A glutamate sat on one helix of our target, with a leucine beside it, in a largely helical site where acidic and hydrophobic side chains mingled. The target was an Hpt domain-containing protein from Myxococcia, possibly a single domain of it, and the binder was a nanobody.

The target sequence: MSERKPPIRSTQEDVPDLVQAIDRFVIGLAERIDAIQDAELQASLAELGRLAGALAGDADRLGYPGLALVARNAVSASTDGKRDAVQDAVVELTEIAQRVRQGHRGAA

The starting nanobody: QVQLVESGGALVQPGGSLRLSCAASGFTFPILAARWYRQAPGKEREWVAGMYVPRGKTSYEDSVKGRFTISRDDARNTVYLQMNSLKPEDTAVYYCNVNGTKRYWGQGTQVTVSS

Here is the predicted structure of the unmutated complex.
Amino acid sequence: MSERKPPIRSTQEDVPDLVQAIDRFVIGLAERIDAIQDAELQASLAELGRLAGALAGDADRLGYPGLALVARNAVSASTDGKRDAVQDAVVELTEIAQRVRQGHRGAA
Amino acid sequence: QVQLVESGGALVQPGGSLRLSCAASGFTFPILAARWYRQAPGKEREWVAGMYVPRGKTSYEDSVKGRFTISRDDARNTVYLQMNSLKPEDTAVYYCNVNGTKRYWGQGTQVTVSS
């Protein structure tokens, strides 16, 4: 099997005011990704766009620019009705989310 | 080079069962999602089942829900479609599709449900 990519840490992890928000975000991330996956599997593109848009905003604010970028790509693909591009973006979200969880507070 | 090979298609009687396999080779990255599609003569290819591998999320097209099961064996790098209670309308060429850096398709395997 191929090597896994490295864990992802927040670019804002040293900002005291954001510590609790980052923790809550990472703890809840798996459920948010699950909901996005369900929306993709059900072809509910409007719901997918809503969920991915909210994720992108939180990711930008909390220092996960790579996650935010992929989430925005999912929004764009869903708006354009491009099912294959949505599928690819959700697969990438899944991968990045695993790395974010690995990088938070104790994976190192 | 990445290759997907479907197998397991056959002629079966209504009510029968088949298990389709999709063997993946040449992958240098983990499979994160897999899907099965089917195409009957003169019809568009339609989605049948899908999964996101890490947490095992699955979904099925309504007409196959409860009868078909998608699964994966990481050790064999193979995706399966277990098909039970087969009906004549399930007759089609079945294709697997997996996601990595791009989408990969197999050649298809014929399933025919007829007396």

Every structure was computed, and every verdict on binding was a prediction from a modelled interface, not a measurement. We numbered residues sequentially along each chain, without an antibody scheme, and compared each mutant with the incumbent, the best design up to that point.

## Tyr52 to His

The predicted binding call for Tyr52 to His was a large loss. This CDR2 tyrosine had rested against the target's Gln37, Glu40, Leu41, Val90 and Val91, hydrogen-bonding to Glu40. Histidine gave no reliable model of the complex; perhaps its smaller ring could not span the site.

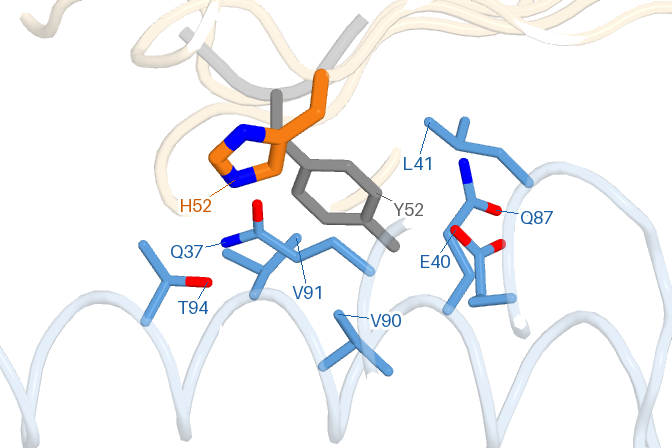
Tyr52 to His near the target's Glu40, Leu41 and Val90, with the old side chain gray, the new one orange and target residues blue. Throughout, dashed lines are the polar contacts of just the one model drawn; only those that persist from model to model count as bonds in the text.

## Arg55 to His

Computationally, the binder carrying Arg55 to His bound less well than the incumbent. In CDR2, the arginine had formed a salt bridge with the target's Asp34, despite the target's Arg101 nearby. Histidine, shorter and mostly neutral, only grazed Asp34 and Gln37.

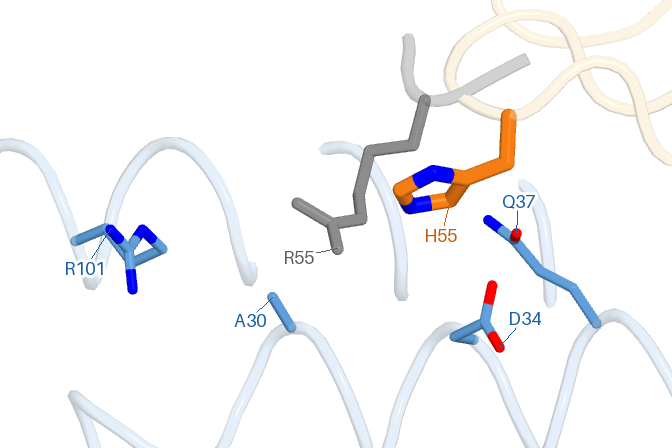
Arg55 to His near the target's Asp34, Gln37 and Arg101.

## Arg35 to Leu

Arg35 to Leu was predicted to weaken binding. This CDR1 arginine had paired with the target's Glu40 and leaned on Gln87. Leucine touched Gln87 and Val91 but could not form the salt bridge. The binder also shifted and rearranged other contacts, so the cause was uncertain.

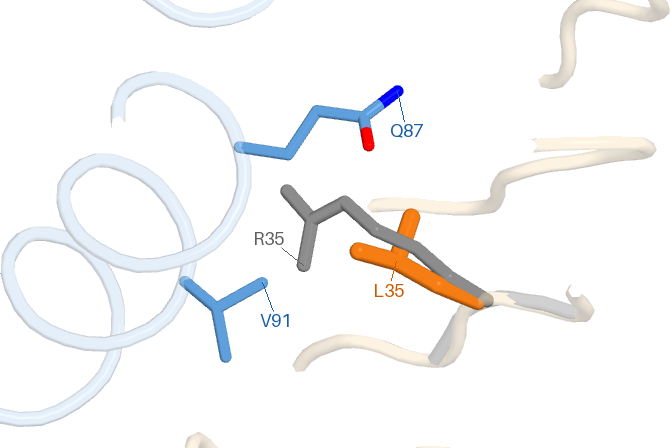
Arg35 to Leu near the target's Gln87 and Val91, with the old binder laid onto the new pose.

## Arg55 to Met

In the modelled complex, Arg55 to Met reduced affinity. Methionine lay against the target's Ile33 and Gln37, and the binder moved, its Lys57 taking up a salt bridge with Asp34. Together with the histidine mutant, this suggested that position 55 needed charge as well as length.

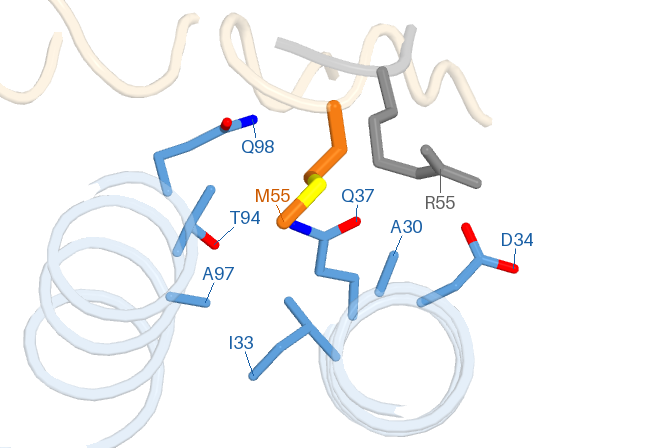
Arg55 to Met near the target's Ile33, Asp34 and Gln37.

## Ser59 to Thr

With Ser59 to Thr, predicted recognition of the target was poorer. This CDR2 position kept its contact with the target's Leu41 and added Gln42. The contacts did not explain the loss.

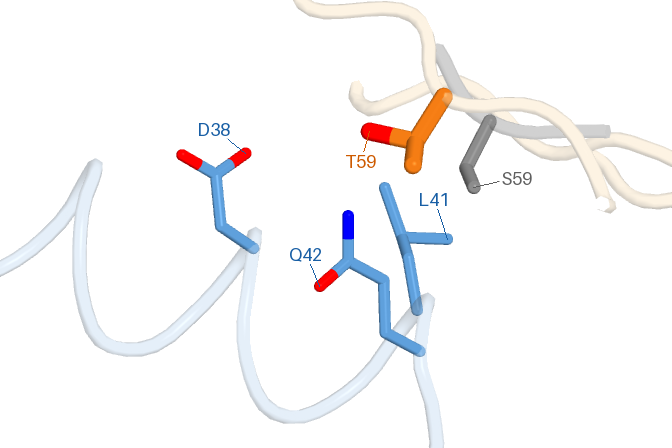
Ser59 to Thr near the target's Leu41 and Gln42.

## Tyr52 to Arg

The computed call for Tyr52 to Arg was a large loss. Arginine could in principle have paired with the target's Glu40, but no dependable pose emerged. A flexible, charged chain was probably a poor substitute for a ring among Leu41, Val90 and Val91.

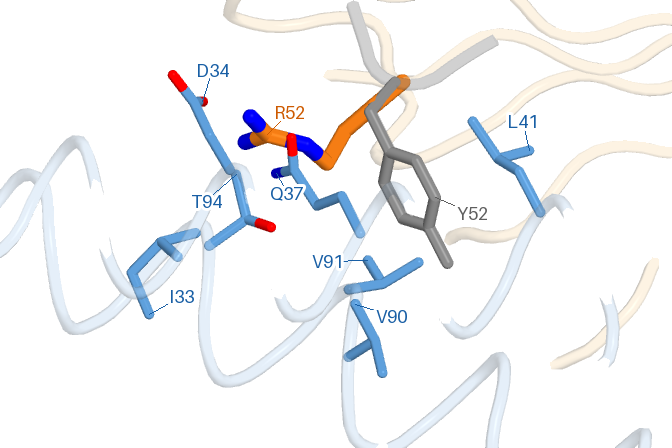
Tyr52 to Arg, laid onto the earlier design's pose, near the target's Gln37, Leu41, Val90 and Val91.

## Arg103 to Gly

Computationally, the binder carrying Arg103 to Gly compared favorably with the incumbent, and replaced it. This CDR3 arginine had made a salt bridge to the target's Asp84 and a hydrogen bond to Gln87; glycine made no lasting contact.

The binder settled differently. Its Tyr37 and Thr101 now met Asp84, and its framework Trp47 met the target's Arg83. Meanwhile, Arg35 let go of Glu40, Tyr52 of Val91, and Pro54 of Thr94. Removing a long side chain may have allowed a better overall fit.

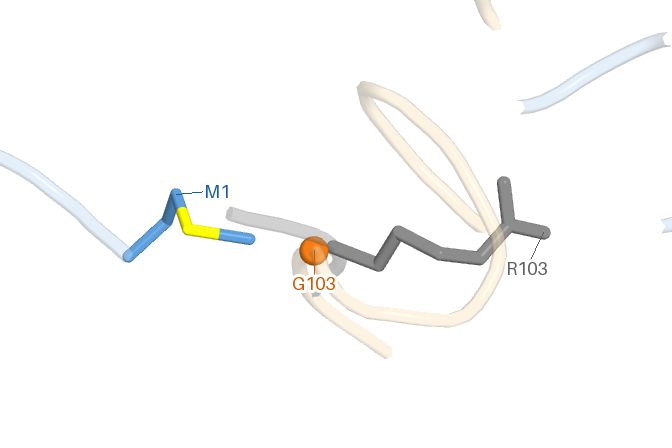
Arg103 to Gly near the target's Met1, with the old binder laid onto the new pose.

## Pro54 to Arg

Pro54 to Arg was predicted to leave binding about unchanged. The CDR2 proline had no persistent partner by now, whereas arginine bridged to the target's Asp34. The binder's Arg35 regained Glu40, but its Thr101 lost Asp84. These changes may have cancelled out, and proline stayed.

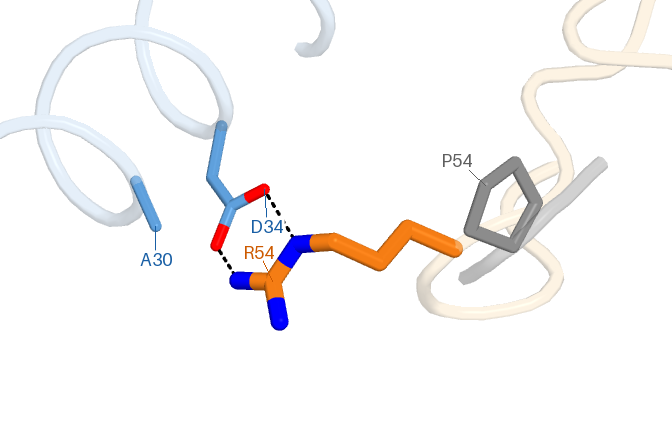
Pro54 to Arg near the target's Ala30 and Asp34.

## Tyr52 to Phe

In the modelled complex, Tyr52 to Phe sharply reduced affinity. The ring still lay against the target's Gln37, Leu41 and Val90, but all contact with Glu40, including the hydrogen bond, disappeared. Since only a hydroxyl had been removed, that bond appeared central to the interface.

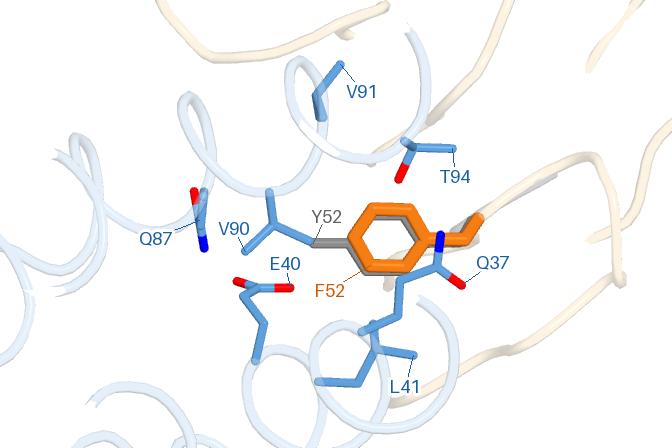
Tyr52 to Phe near the target's Gln37, Glu40, Leu41 and Val90.

## Leu32 to Ile

With Leu32 to Ile, predicted recognition was better, and this mutant became the incumbent. The CDR1 leucine had touched the target's Val91 and Glu95; isoleucine kept both and added Thr94. Branching nearer the backbone apparently suited this stretch of helix.

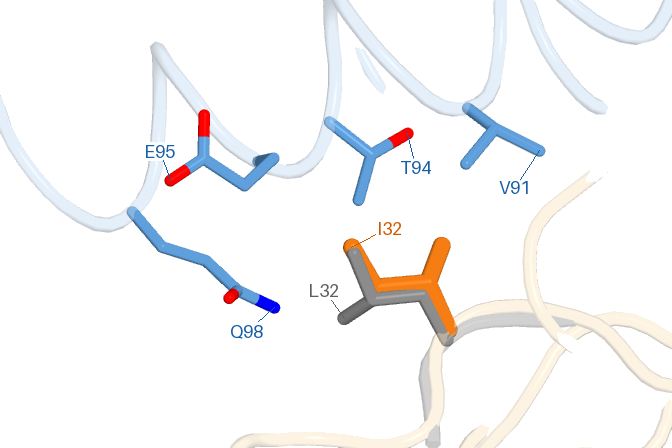
Leu32 to Ile near the target's Val91, Thr94 and Glu95.

## Ile32 to Val

The predicted call for Ile32 to Val was a loss. One carbon shorter, valine held the target's Thr94 and Glu95 but missed Val91. The binder's Asn99 gained a hydrogen bond to Glu95, while its Tyr52 lost packing against Glu40. Branching alone seemed insufficient.

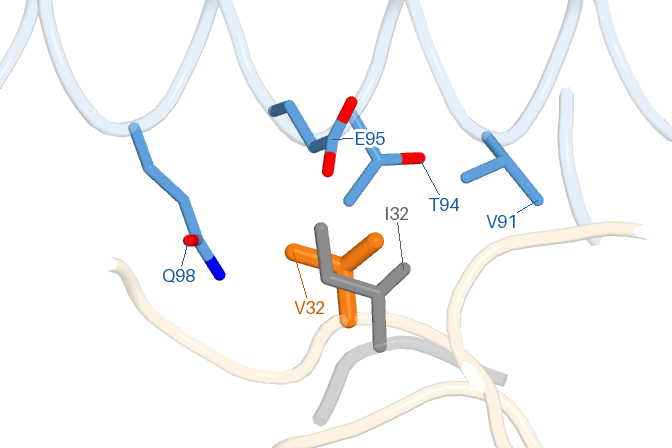
Ile32 to Val near the target's Val91, Thr94 and Glu95.

## Ile32 to Phe

Computationally, the binder carrying Ile32 to Phe bound comparably to the incumbent. The ring kept the target's Thr94 and Glu95 and traded Val91 for Gln98, while the binder's Tyr104 reached Ser2. The new contacts may have covered the loss, but isoleucine stayed.

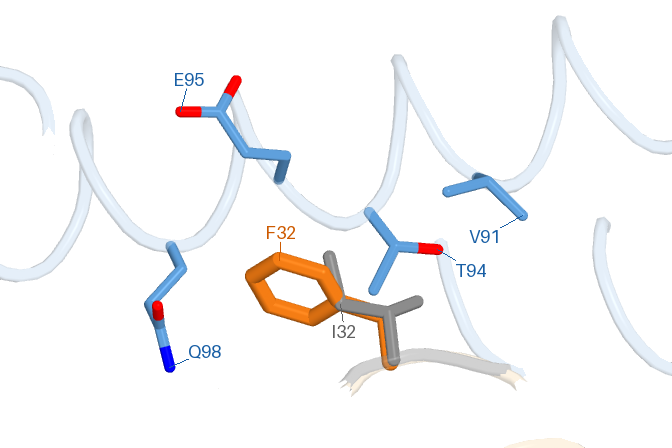
Ile32 to Phe near the target's Val91, Thr94, Glu95 and Gln98.

## Pro30 to Gln

Pro30 to Gln was predicted to weaken binding. The CDR1 proline had only brushed the target's Gln98, and glutamine did little more with Ser2 and Gln98. Elsewhere, hydrogen bonds formed but the binder's Trp47 left Arg83. With so little direct contact, proline's rigidity may have been what mattered.

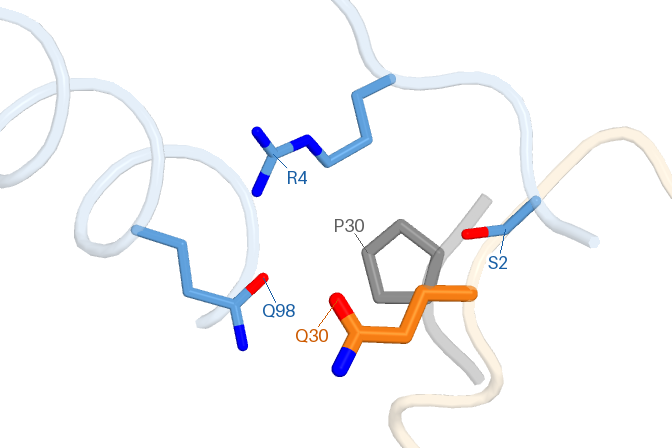
Pro30 to Gln near the target's Ser2, Arg4 and Gln98.

## Pro54 to Arg, with Ile32 present

In the modelled complex, Pro54 to Arg now enhanced affinity, and we carried it forward. Arginine again supplied a bridge to the target's Asp34 that proline lacked. This time the binder's Arg35 gained a salt bridge to Asp88 and a hydrogen bond to the Gln87 backbone, while Arg55 lost its bond to Gln37. The same local contact had earlier brought no gain, so the benefit probably depended on the surrounding interface.

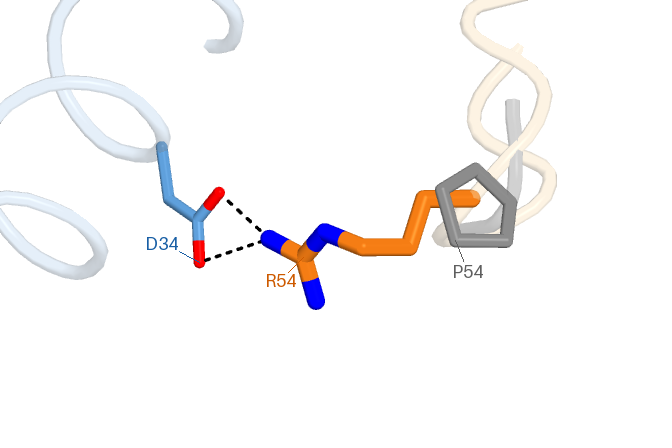
Pro54 to Arg near the target's Asp34.

## Ile32 to Tyr

With Ile32 to Tyr, predicted recognition was intact but no better, so isoleucine remained. Like phenylalanine, tyrosine covered the target's Thr94, Glu95 and Gln98 and gave up Val91. Its hydroxyl offered no evident advantage.

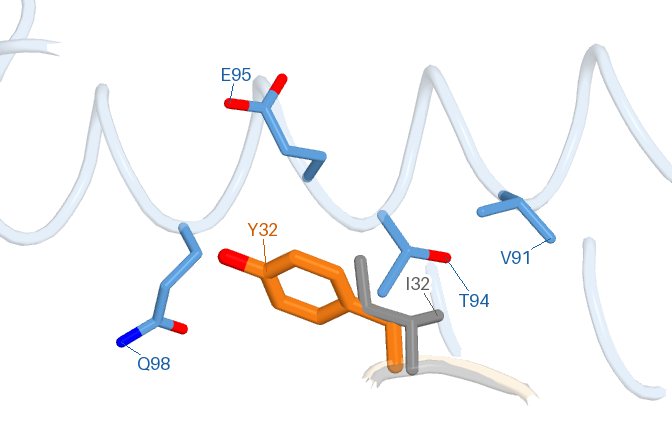
Ile32 to Tyr near the target's Val91, Thr94, Glu95 and Gln98.

## Gly100 to Arg

The computed call for Gly100 to Arg was a loss. The CDR3 glycine had scarcely met the target's Asp88; arginine pressed against it and bridged to Glu95. However, the binder's Arg35 lost its links to Asp88 and the Gln87 backbone. The newcomer may have disrupted more than it added.

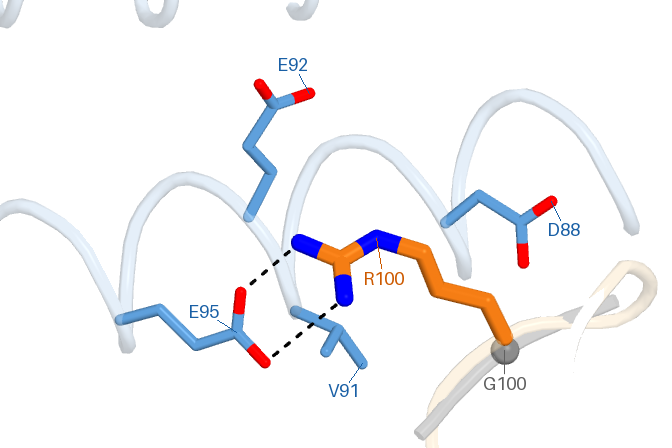
Gly100 to Arg near the target's Asp88 and Glu95.

## Arg54 to Gln

Computationally, the binder carrying Arg54 to Gln bound about as well as the incumbent, which we kept. A hydrogen bond to the target's Gln98 replaced the Asp34 salt bridge, and the binder's Arg55 recovered its bond to Gln37. Charge therefore seemed optional at position 54.

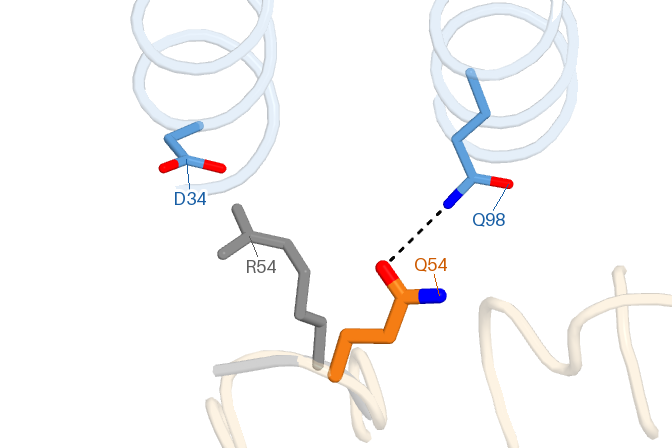
Arg54 to Gln near the target's Asp34 and Gln98.

## Arg35 to Leu, in the shifted pose

Arg35 to Leu was now predicted to leave binding about unchanged, and arginine stayed. Leucine still touched the target's Gln87 but gave up the backbone hydrogen bond and the Asp88 bridge. The binder's Asn99 gained contact with Val91, perhaps compensating. A mutation that was costly in the starting design was tolerated here.

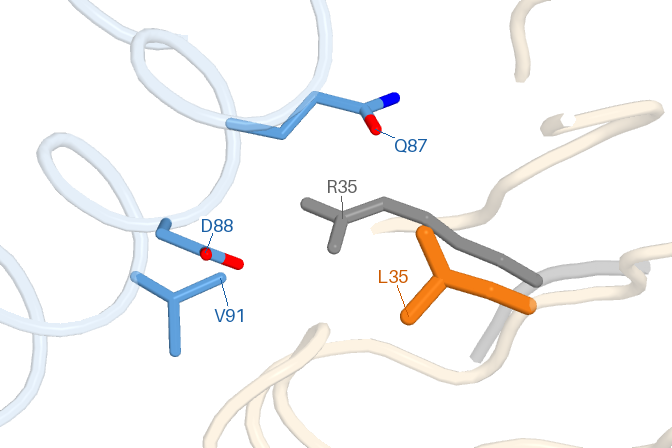
Arg35 to Leu near the target's Gln87, Asp88 and Val91.

## What the predictions favored

The best design combined Leu32 to Ile, Pro54 to Arg and Arg103 to Gly. It was predicted to bind far better than the start, with a confidently modelled interface.

Its sequence: QVQLVESGGALVQPGGSLRLSCAASGFTFPIIAARWYRQAPGKEREWVAGMYVRRGKTSYEDSVKGRFTISRDDARNTVYLQMNSLKPEDTAVYYCNVNGTKGYWGQGTQVTVSS

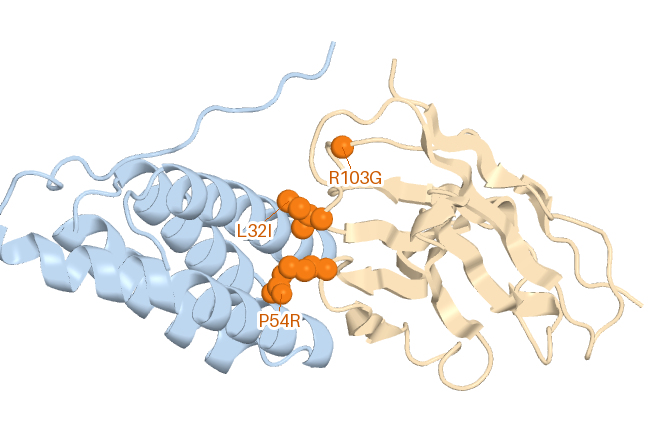
The whole final complex, with the target pale blue, the binder pale orange and side chains that differ from the start as orange spheres.

Above all, the predictions favored tyrosine at binder position 52, with its ring against the target's Leu41 and Val90 and its hydroxyl on Glu40. They favored arginine at 55, facing Asp34 and Asp38, and a sizeable hydrophobic or aromatic residue at 32, along Thr94 and Glu95. Isoleucine served there, as did phenylalanine and tyrosine; leucine and valine did less well.

Position 54 accepted arginine or glutamine, and 35 eventually accepted arginine or leucine. Glycine at 103 accompanied a pose with the binder's Trp47 on Arg83 and its Thr101 on Asp84 and Asp88.

The predictions argued against replacing Tyr52 or Arg55, enlarging Ser59 or Gly100, or exchanging Pro30 for glutamine. Although this surface was acidic, an added salt bridge was no guarantee of better predicted binding, and its value appeared to depend on how the rest of the binder sat.